Target, a cell wall-associated hydrolase from Actinomycetes: MFELDPPDLRSSELWADAEFTERVAVACPLDLVLFNATQDAWGAHVGVCVGDDQILHLCAEVGHPVVWSWQEFAERKRYRTVVGIKRVVRRVDECPQP

Starting minibinder, 73 residues: MSEVEKLIEELKKILREIGSLSSVFGGKLSKKAEKLYLRLLKVIFELAAEGKISEEELKKIFKEAKRIYEENQ

This is the structural model for those sequences.
């Protein structure tokens, strides 16, 4: 598991990671969605898909976590580009293998 | 208690704390809100890595949290 330790959730590192996460085309619950004004992952805003087209995120407009729809992100210039979606790779119970 | 059950309980606890925070928040960015969100992300990451909770149960947990948040606006 790579570090998500505050205060430095680095969205570009999340986007680049191939060890603990994979890029996916369709968001499912628990997937991480990256939003930015452009397709650049640097400085992208990260939200969590919670099902039914709803994204939980730390909303700078109100200063606390809220749930927004995809439309609500699309209405803001800062978030109108979906850089991509990341899915955490399921940890496999490792059997000892010689 | 299994590791997955511990993660689920922690998720529910964090979501309740977030709901309580939004009911008393005065429009100012709070370090408490930021810390809660980062704790939430860590729990979500671990829960997804375990892969043992159903999509339906996840949806129920987040739907209840959203409902509580909306009641506190």
């Amino acid at each position: 598991m790579f570090e998500l330790d505050p205060p430095d959730l680095r969205s570009s590192e999340l986007w680049a990671d191939a060890e603990f996460t994979e890029r996916v085309a369709v968001a499912c619950p628990l997937d991480l969605v990256l939003f930015n004004a452009t397709q650049d992952a640097w400085g992208a805003h990260v939200g969590v898909c919670v099902g039914d087209d709803q994204i939980l995120h730390l909303c700078a407009e109100v200063g606390h976590p809220v749930v927004w729809s995809w439309q609500e992100f699309a209405e803001r210039k800062r978030y109108r580009t979906v850089v991509g979606i990341k899915r955490v790779v399921r940890r496999v119970d490792e059997c000892p293998q010689p | 208690m299994s590791e997955v059950e511990k993660l689920i309980e922690e998720l529910k606890k964090i979501l309740r704390e977030i709901g309580s925070l939004s009911s008393v928040f005065g429009g100012k960015l709070s370090k408490k809100a930021e810390k809660l969100y980062l704790r939430l992300l860590k729990v979500i990451f671990e829960l997804a890595a375990e892969g043992k909770i159903s999509e339906e149960e996840l949806k129920k947990i987040f739907k209840e949290a959203k409902r509580i948040y909306e009641e506190n606006q």

The starting binder's second and third helices lie across nonpolar strand residues of the target, including L30, V48, L56 and V88. Target loops flank this surface, with H64 and P65 on one side and R90 and R91 on the other. Every structure and outcome here is computed, with no measured affinity behind it.

Each mutant changes the binder and is compared with the parent sequence, the best design so far.

Problem: What does E46K/A48M do in helix 2?

Solution: The mutant is far inferior by the score and has no reliable docked position. Binder E46 had a salt bridge with target R91, which lysine would repel. Methionine may also crowd target L30 and V88, where the small A48 sat.

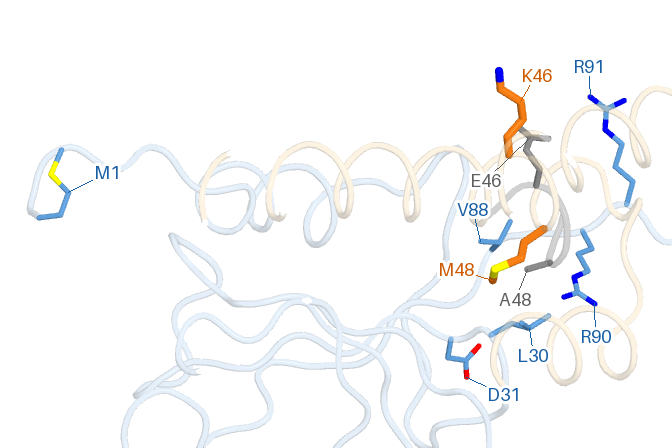
E46K/A48M near target L30, V88 and R91, with old side chains gray, new ones orange and target residues blue. In every panel, a dashed line is a polar contact in that particular model; a bond that most other predictions lack is treated as absent in the text.

Problem: How does S22D/A49V fare?

Solution: By the score it is far inferior, and its placement becomes uncertain. Binder loop residue S22 touched target H64, while A49 made a backbone hydrogen bond with target R91. Valine, branched close to the backbone, could disturb that bond, though the new charge at 22 may also matter.

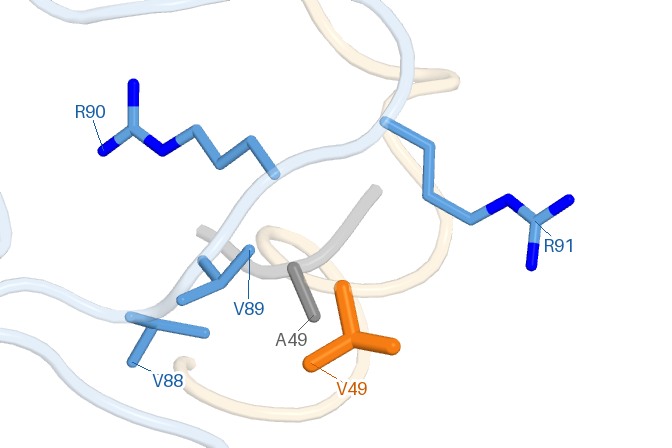
A49V beside target V88, R90 and R91.

Problem: What follows from L40D/E55Q?

Solution: The result is far inferior, with no dependable complex. Binder L40 rested against target L56, and E55 against target P29. Glutamine keeps glutamate's shape, so the likelier cost is aspartate's charge against a nonpolar surface.

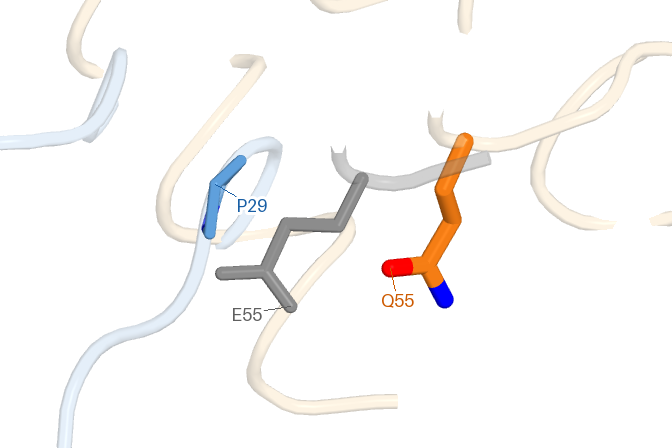
E55Q near target P29, with the mutant laid onto the parent's pose.

Problem: Where does I44V/E56K land?

Solution: This mutant is superior by the score and becomes the parent sequence. Binder V44, one carbon smaller, still meets target L30 and V48, while position 56 makes no steady contact before or after. Binder L15, I18 and V24 gain contacts with target P65, L58 and A60 respectively, as A33, Y37 and L40 lose some. The smaller side chain may let the helices settle differently.

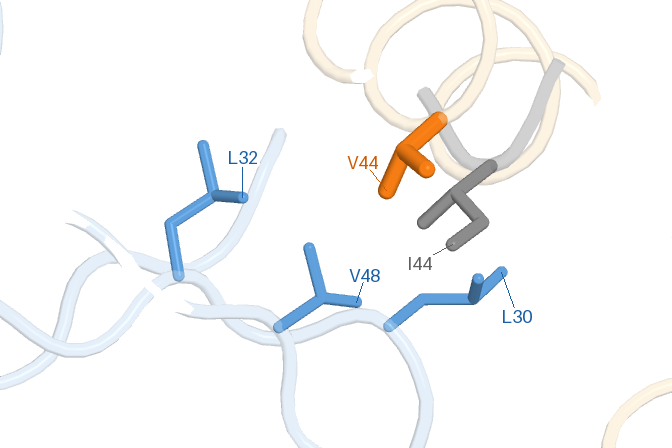
I44V among target L30, L32 and V48.

Problem: What is the effect of Y37W/K66E?

Solution: It proves superior, and both substitutions are carried forward. Binder W37 gives up tyrosine's hydrogen bond to the target V46 backbone, but its broader ring covers target L56 as well as H57 and L58. In helix 3, binder E66 hydrogen-bonds to the target V67 backbone, where lysine had no steady contact in the parent. Either could explain the gain.

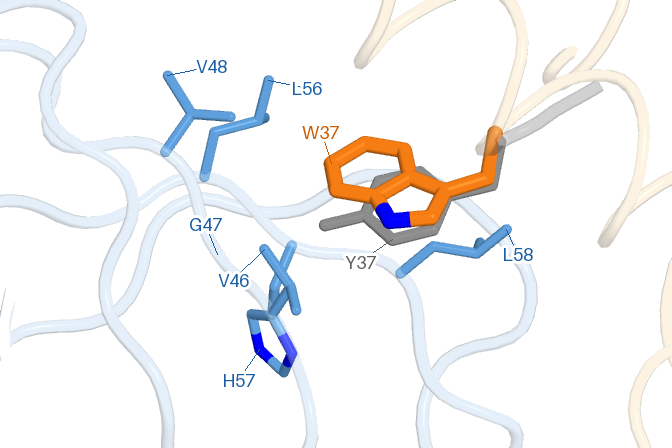
Y37W beside target V46, L56, H57 and L58.

Problem: How does helix 2 respond to F45Q/A48W?

Solution: The score rates the mutant far inferior, and no convincing arrangement emerges. Binder F45 nestled among target M1, F2, F20, T21 and V88, a largely nonpolar cluster that probably suits glutamine poorly. Tryptophan also adds much bulk where A48 met target L30 and V88.

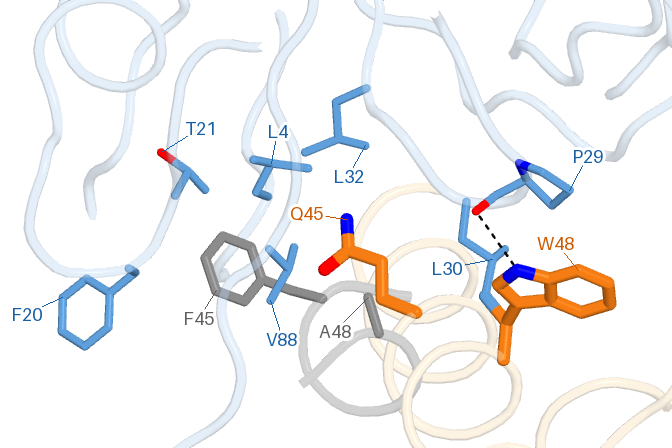
F45Q/A48W near target F20, T21, L30 and V88.

Problem: What comes of W37Q/F45L?

Solution: This pair is far inferior and cannot be placed with confidence. It removes two binder rings, one lying on target L56, H57 and L58, the other by target F2 and F20. Leucine remains hydrophobic, but neither replacement offers a broad, flat surface.

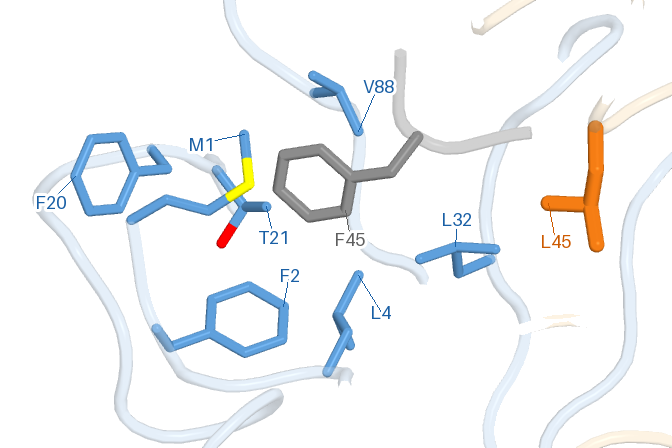
F45L near target F2, F20 and V88, with the mutant laid onto the parent's pose.

Problem: And W37I/L41Y?

Solution: Far inferior by the score, it also leaves the docking unresolved. Isoleucine likely covers less of target L56, H57 and L58 than tryptophan did. One helical turn along, tyrosine may be too long for the place where binder L41 touched target V46.

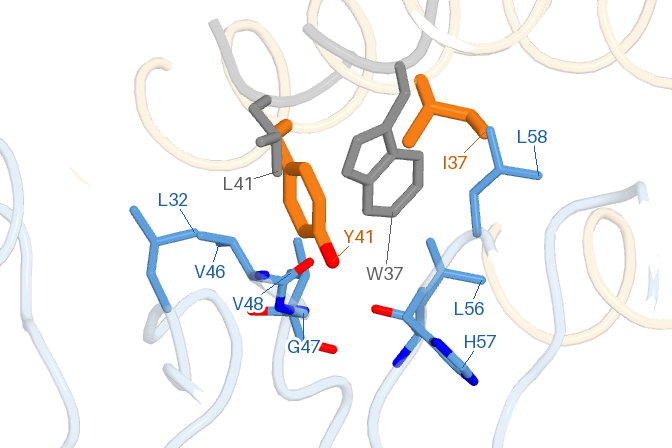
W37I/L41Y near target V46, L56 and L58, with the mutant laid onto the parent's pose.

Problem: How does L38F/A49V compare?

Solution: The mutant is inferior. Binder F38 touches target L4 in place of P6 and L9. Binder V49 loses alanine's backbone hydrogen bond with target R91 and only grazes V88 and R90, and the E46 salt bridge to that arginine also goes. This supports the idea that valine fits awkwardly here.

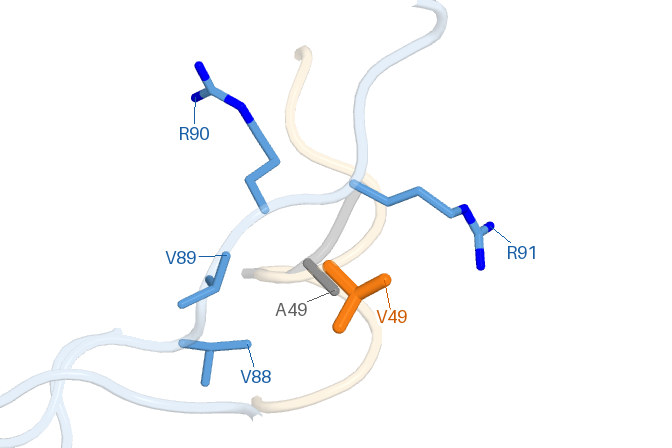
A49V next to target V88, R90 and R91.

Problem: What happens with L47R/F62L?

Solution: The score finds it far inferior, and the model settles on no trustworthy pose. Binder L47 only brushed target L30, but arginine brings a charge near that nonpolar residue. In helix 3, leucine may fail to fill the space F62 occupied against target V50 and L56.

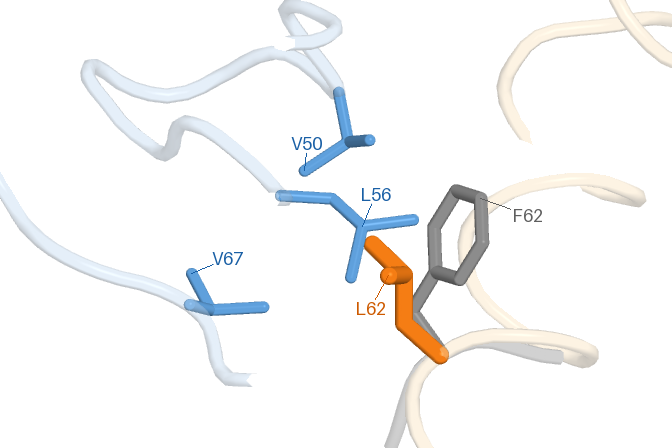
F62L near target V50, L56 and V67.

Problem: What does A48W/Y69N yield?

Solution: It yields a far inferior design, with the binder displaced. Binder W48 keeps target L30 and V88 and adds packing and a backbone hydrogen bond with R90, while N69 keeps target H64 but loses P65. Binder V24 and L29 also leave target A60 and C59. The large ring may win local contacts at the expense of the overall fit.

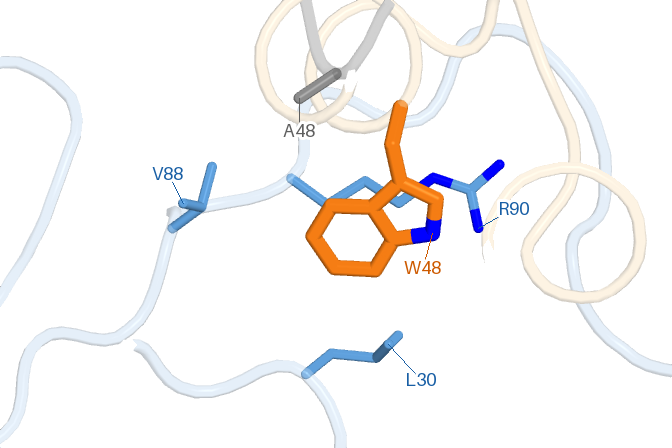
A48W near target L30, V88 and R90, with the parent laid onto the mutant's pose.

Problem: How does K42R/Y69H perform?

Solution: By the score it is superior, making it the new parent sequence. Binder R42 loses lysine's contact with target L4, and H69 keeps target H64 but drops P65. These local losses do not explain the gain. Contacts formed elsewhere might: binder L15, I18 and F62 now reach target L56, L58 and Q54 respectively.

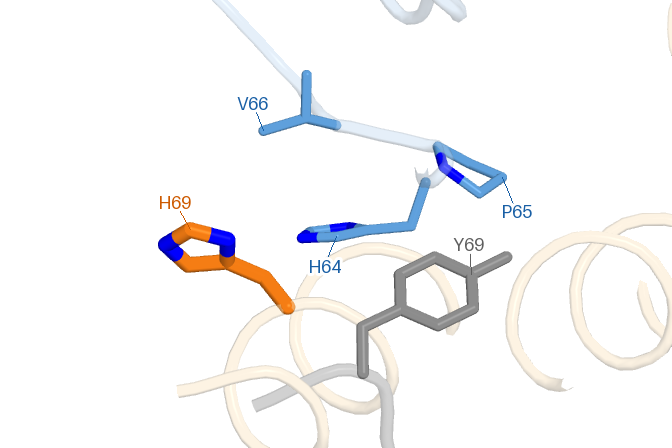
Y69H beside target H64, P65 and V66.

Problem: What is the verdict on E46R/A49F?

Solution: The pair is inferior. Binder position 46 has no steady contact either way in this parent, while F49 keeps the backbone bond to target R91 and adds packing on R90 and R91. However, binder L15 leaves target L56, and F62 trades target Q54 and V67 for V50. Those rearrangements may outweigh the added surface.

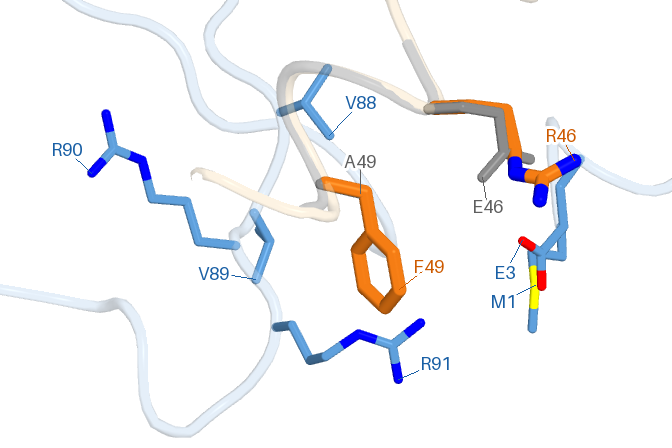
E46R/A49F near target V88, R90 and R91.

Problem: How does K52S/I68N turn out?

Solution: It comes out far inferior, and the binder shifts. Binder loop position 52 has no steady target contact with either residue. In helix 3, N68 loses isoleucine's contact with target H64, and binder L15 and I18 detach from target L56, P65 and L58. A nonpolar side chain of the right shape at 68 may help seat this end.

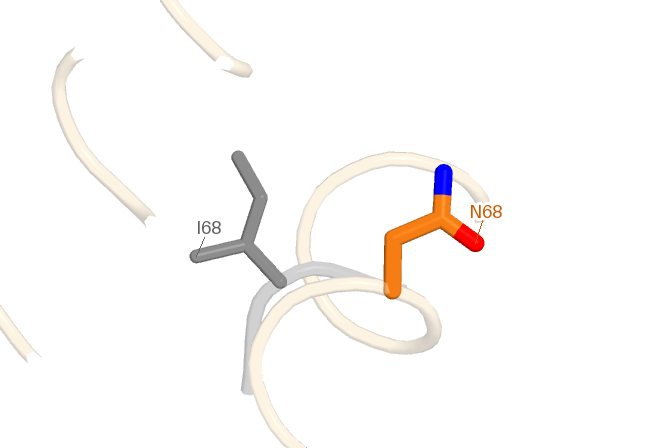
I68N, with the parent laid onto the mutant's pose and no target residue close enough to draw.

Problem: What about A33P/L38M in helix 2?

Solution: The mutant is far inferior by the score and sits differently on the target. Binder P33 touches target H64 and M38 touches L4, where the old residues merely skimmed the surface. Yet binder L15 and I18 again lose their contacts. Proline lacks a backbone NH and may distort the helix.

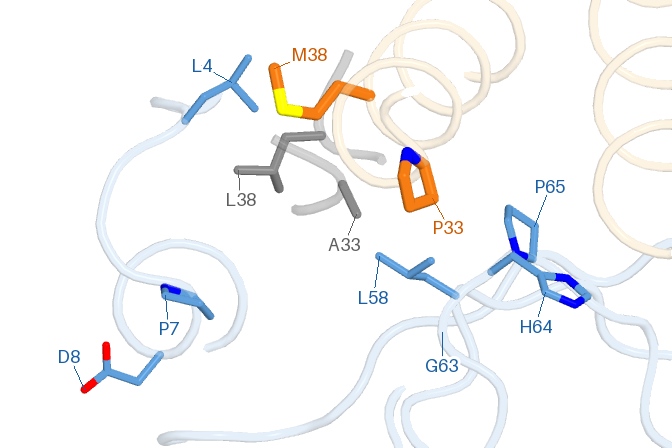
A33P/L38M near target L4, L58 and H64.

Problem: What does L58M/I68L do in helix 3?

Solution: Although chemically mild, it is far inferior. Binder M58 extends beyond target P29 to L30 and V50, but L68 loses target H64, as does binder N72, and F62 loses target Q54. Since leucine and asparagine both give up that histidine contact, isoleucine's shape may matter more than hydrophobicity alone.

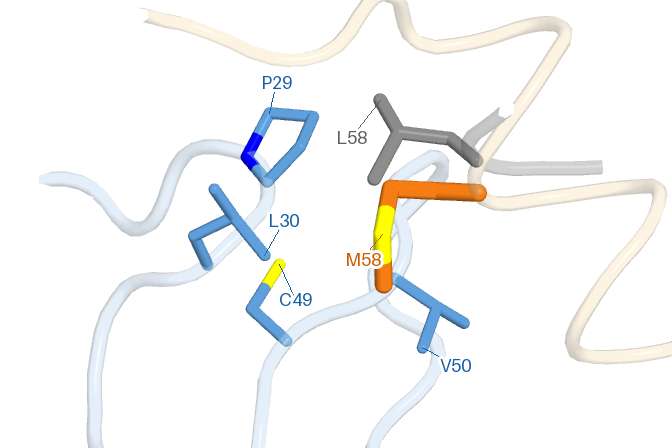
L58M near target P29, L30 and V50.

The best design overall carries Y37W/K42R/I44V/E56K/K66E/Y69H. It is far superior to the start by the score, with a confidently predicted interface.

Final sequence: MSEVEKLIEELKKILREIGSLSSVFGGKLSKKAEKLWLRLLRVVFELAAEGKISEKELKKIFKEAERIHEENQ

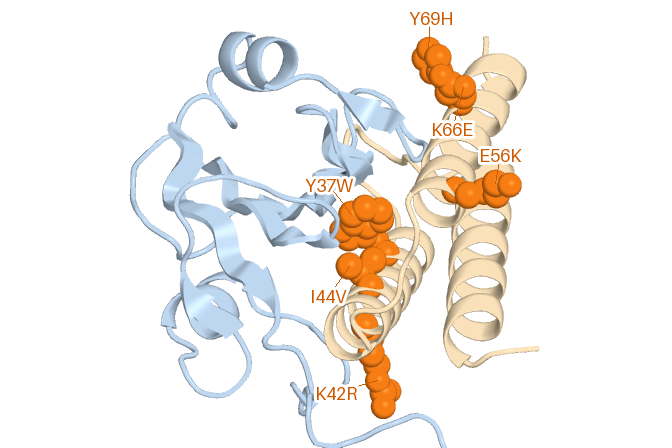
The final complex, with the target pale blue, the binder pale orange and side chains that differ from the start shown as orange spheres.

Because substitutions came in pairs, what this target wants at any one position is an inference. The predictions favor a nonpolar face on binder helix 2: a broad aromatic at 37 over target L56, H57 and L58, leucine at 41 against V46, a compact valine at 44 against L30 and V48, and phenylalanine at 45 against F2, T21 and V88. They favor alanine at 48, by target L30 and V88, and at 49, whose backbone bonds to target R91.

Around that face, the favored design keeps binder L15 and I18 on target P65, V24 and L29 on target A60, and L58 on target P29. Its helix 3 sets F62 against target Q54 and V67, with I68, H69 and N72 around target H64. The predictions argue against replacing the rings at 37, 45 and 62 with nonaromatic side chains, enlarging 48 or 49, and adding charge at 40 or 47 or proline at 33. Extra local contacts are a poor guide when the rest of the interface moves to accommodate them.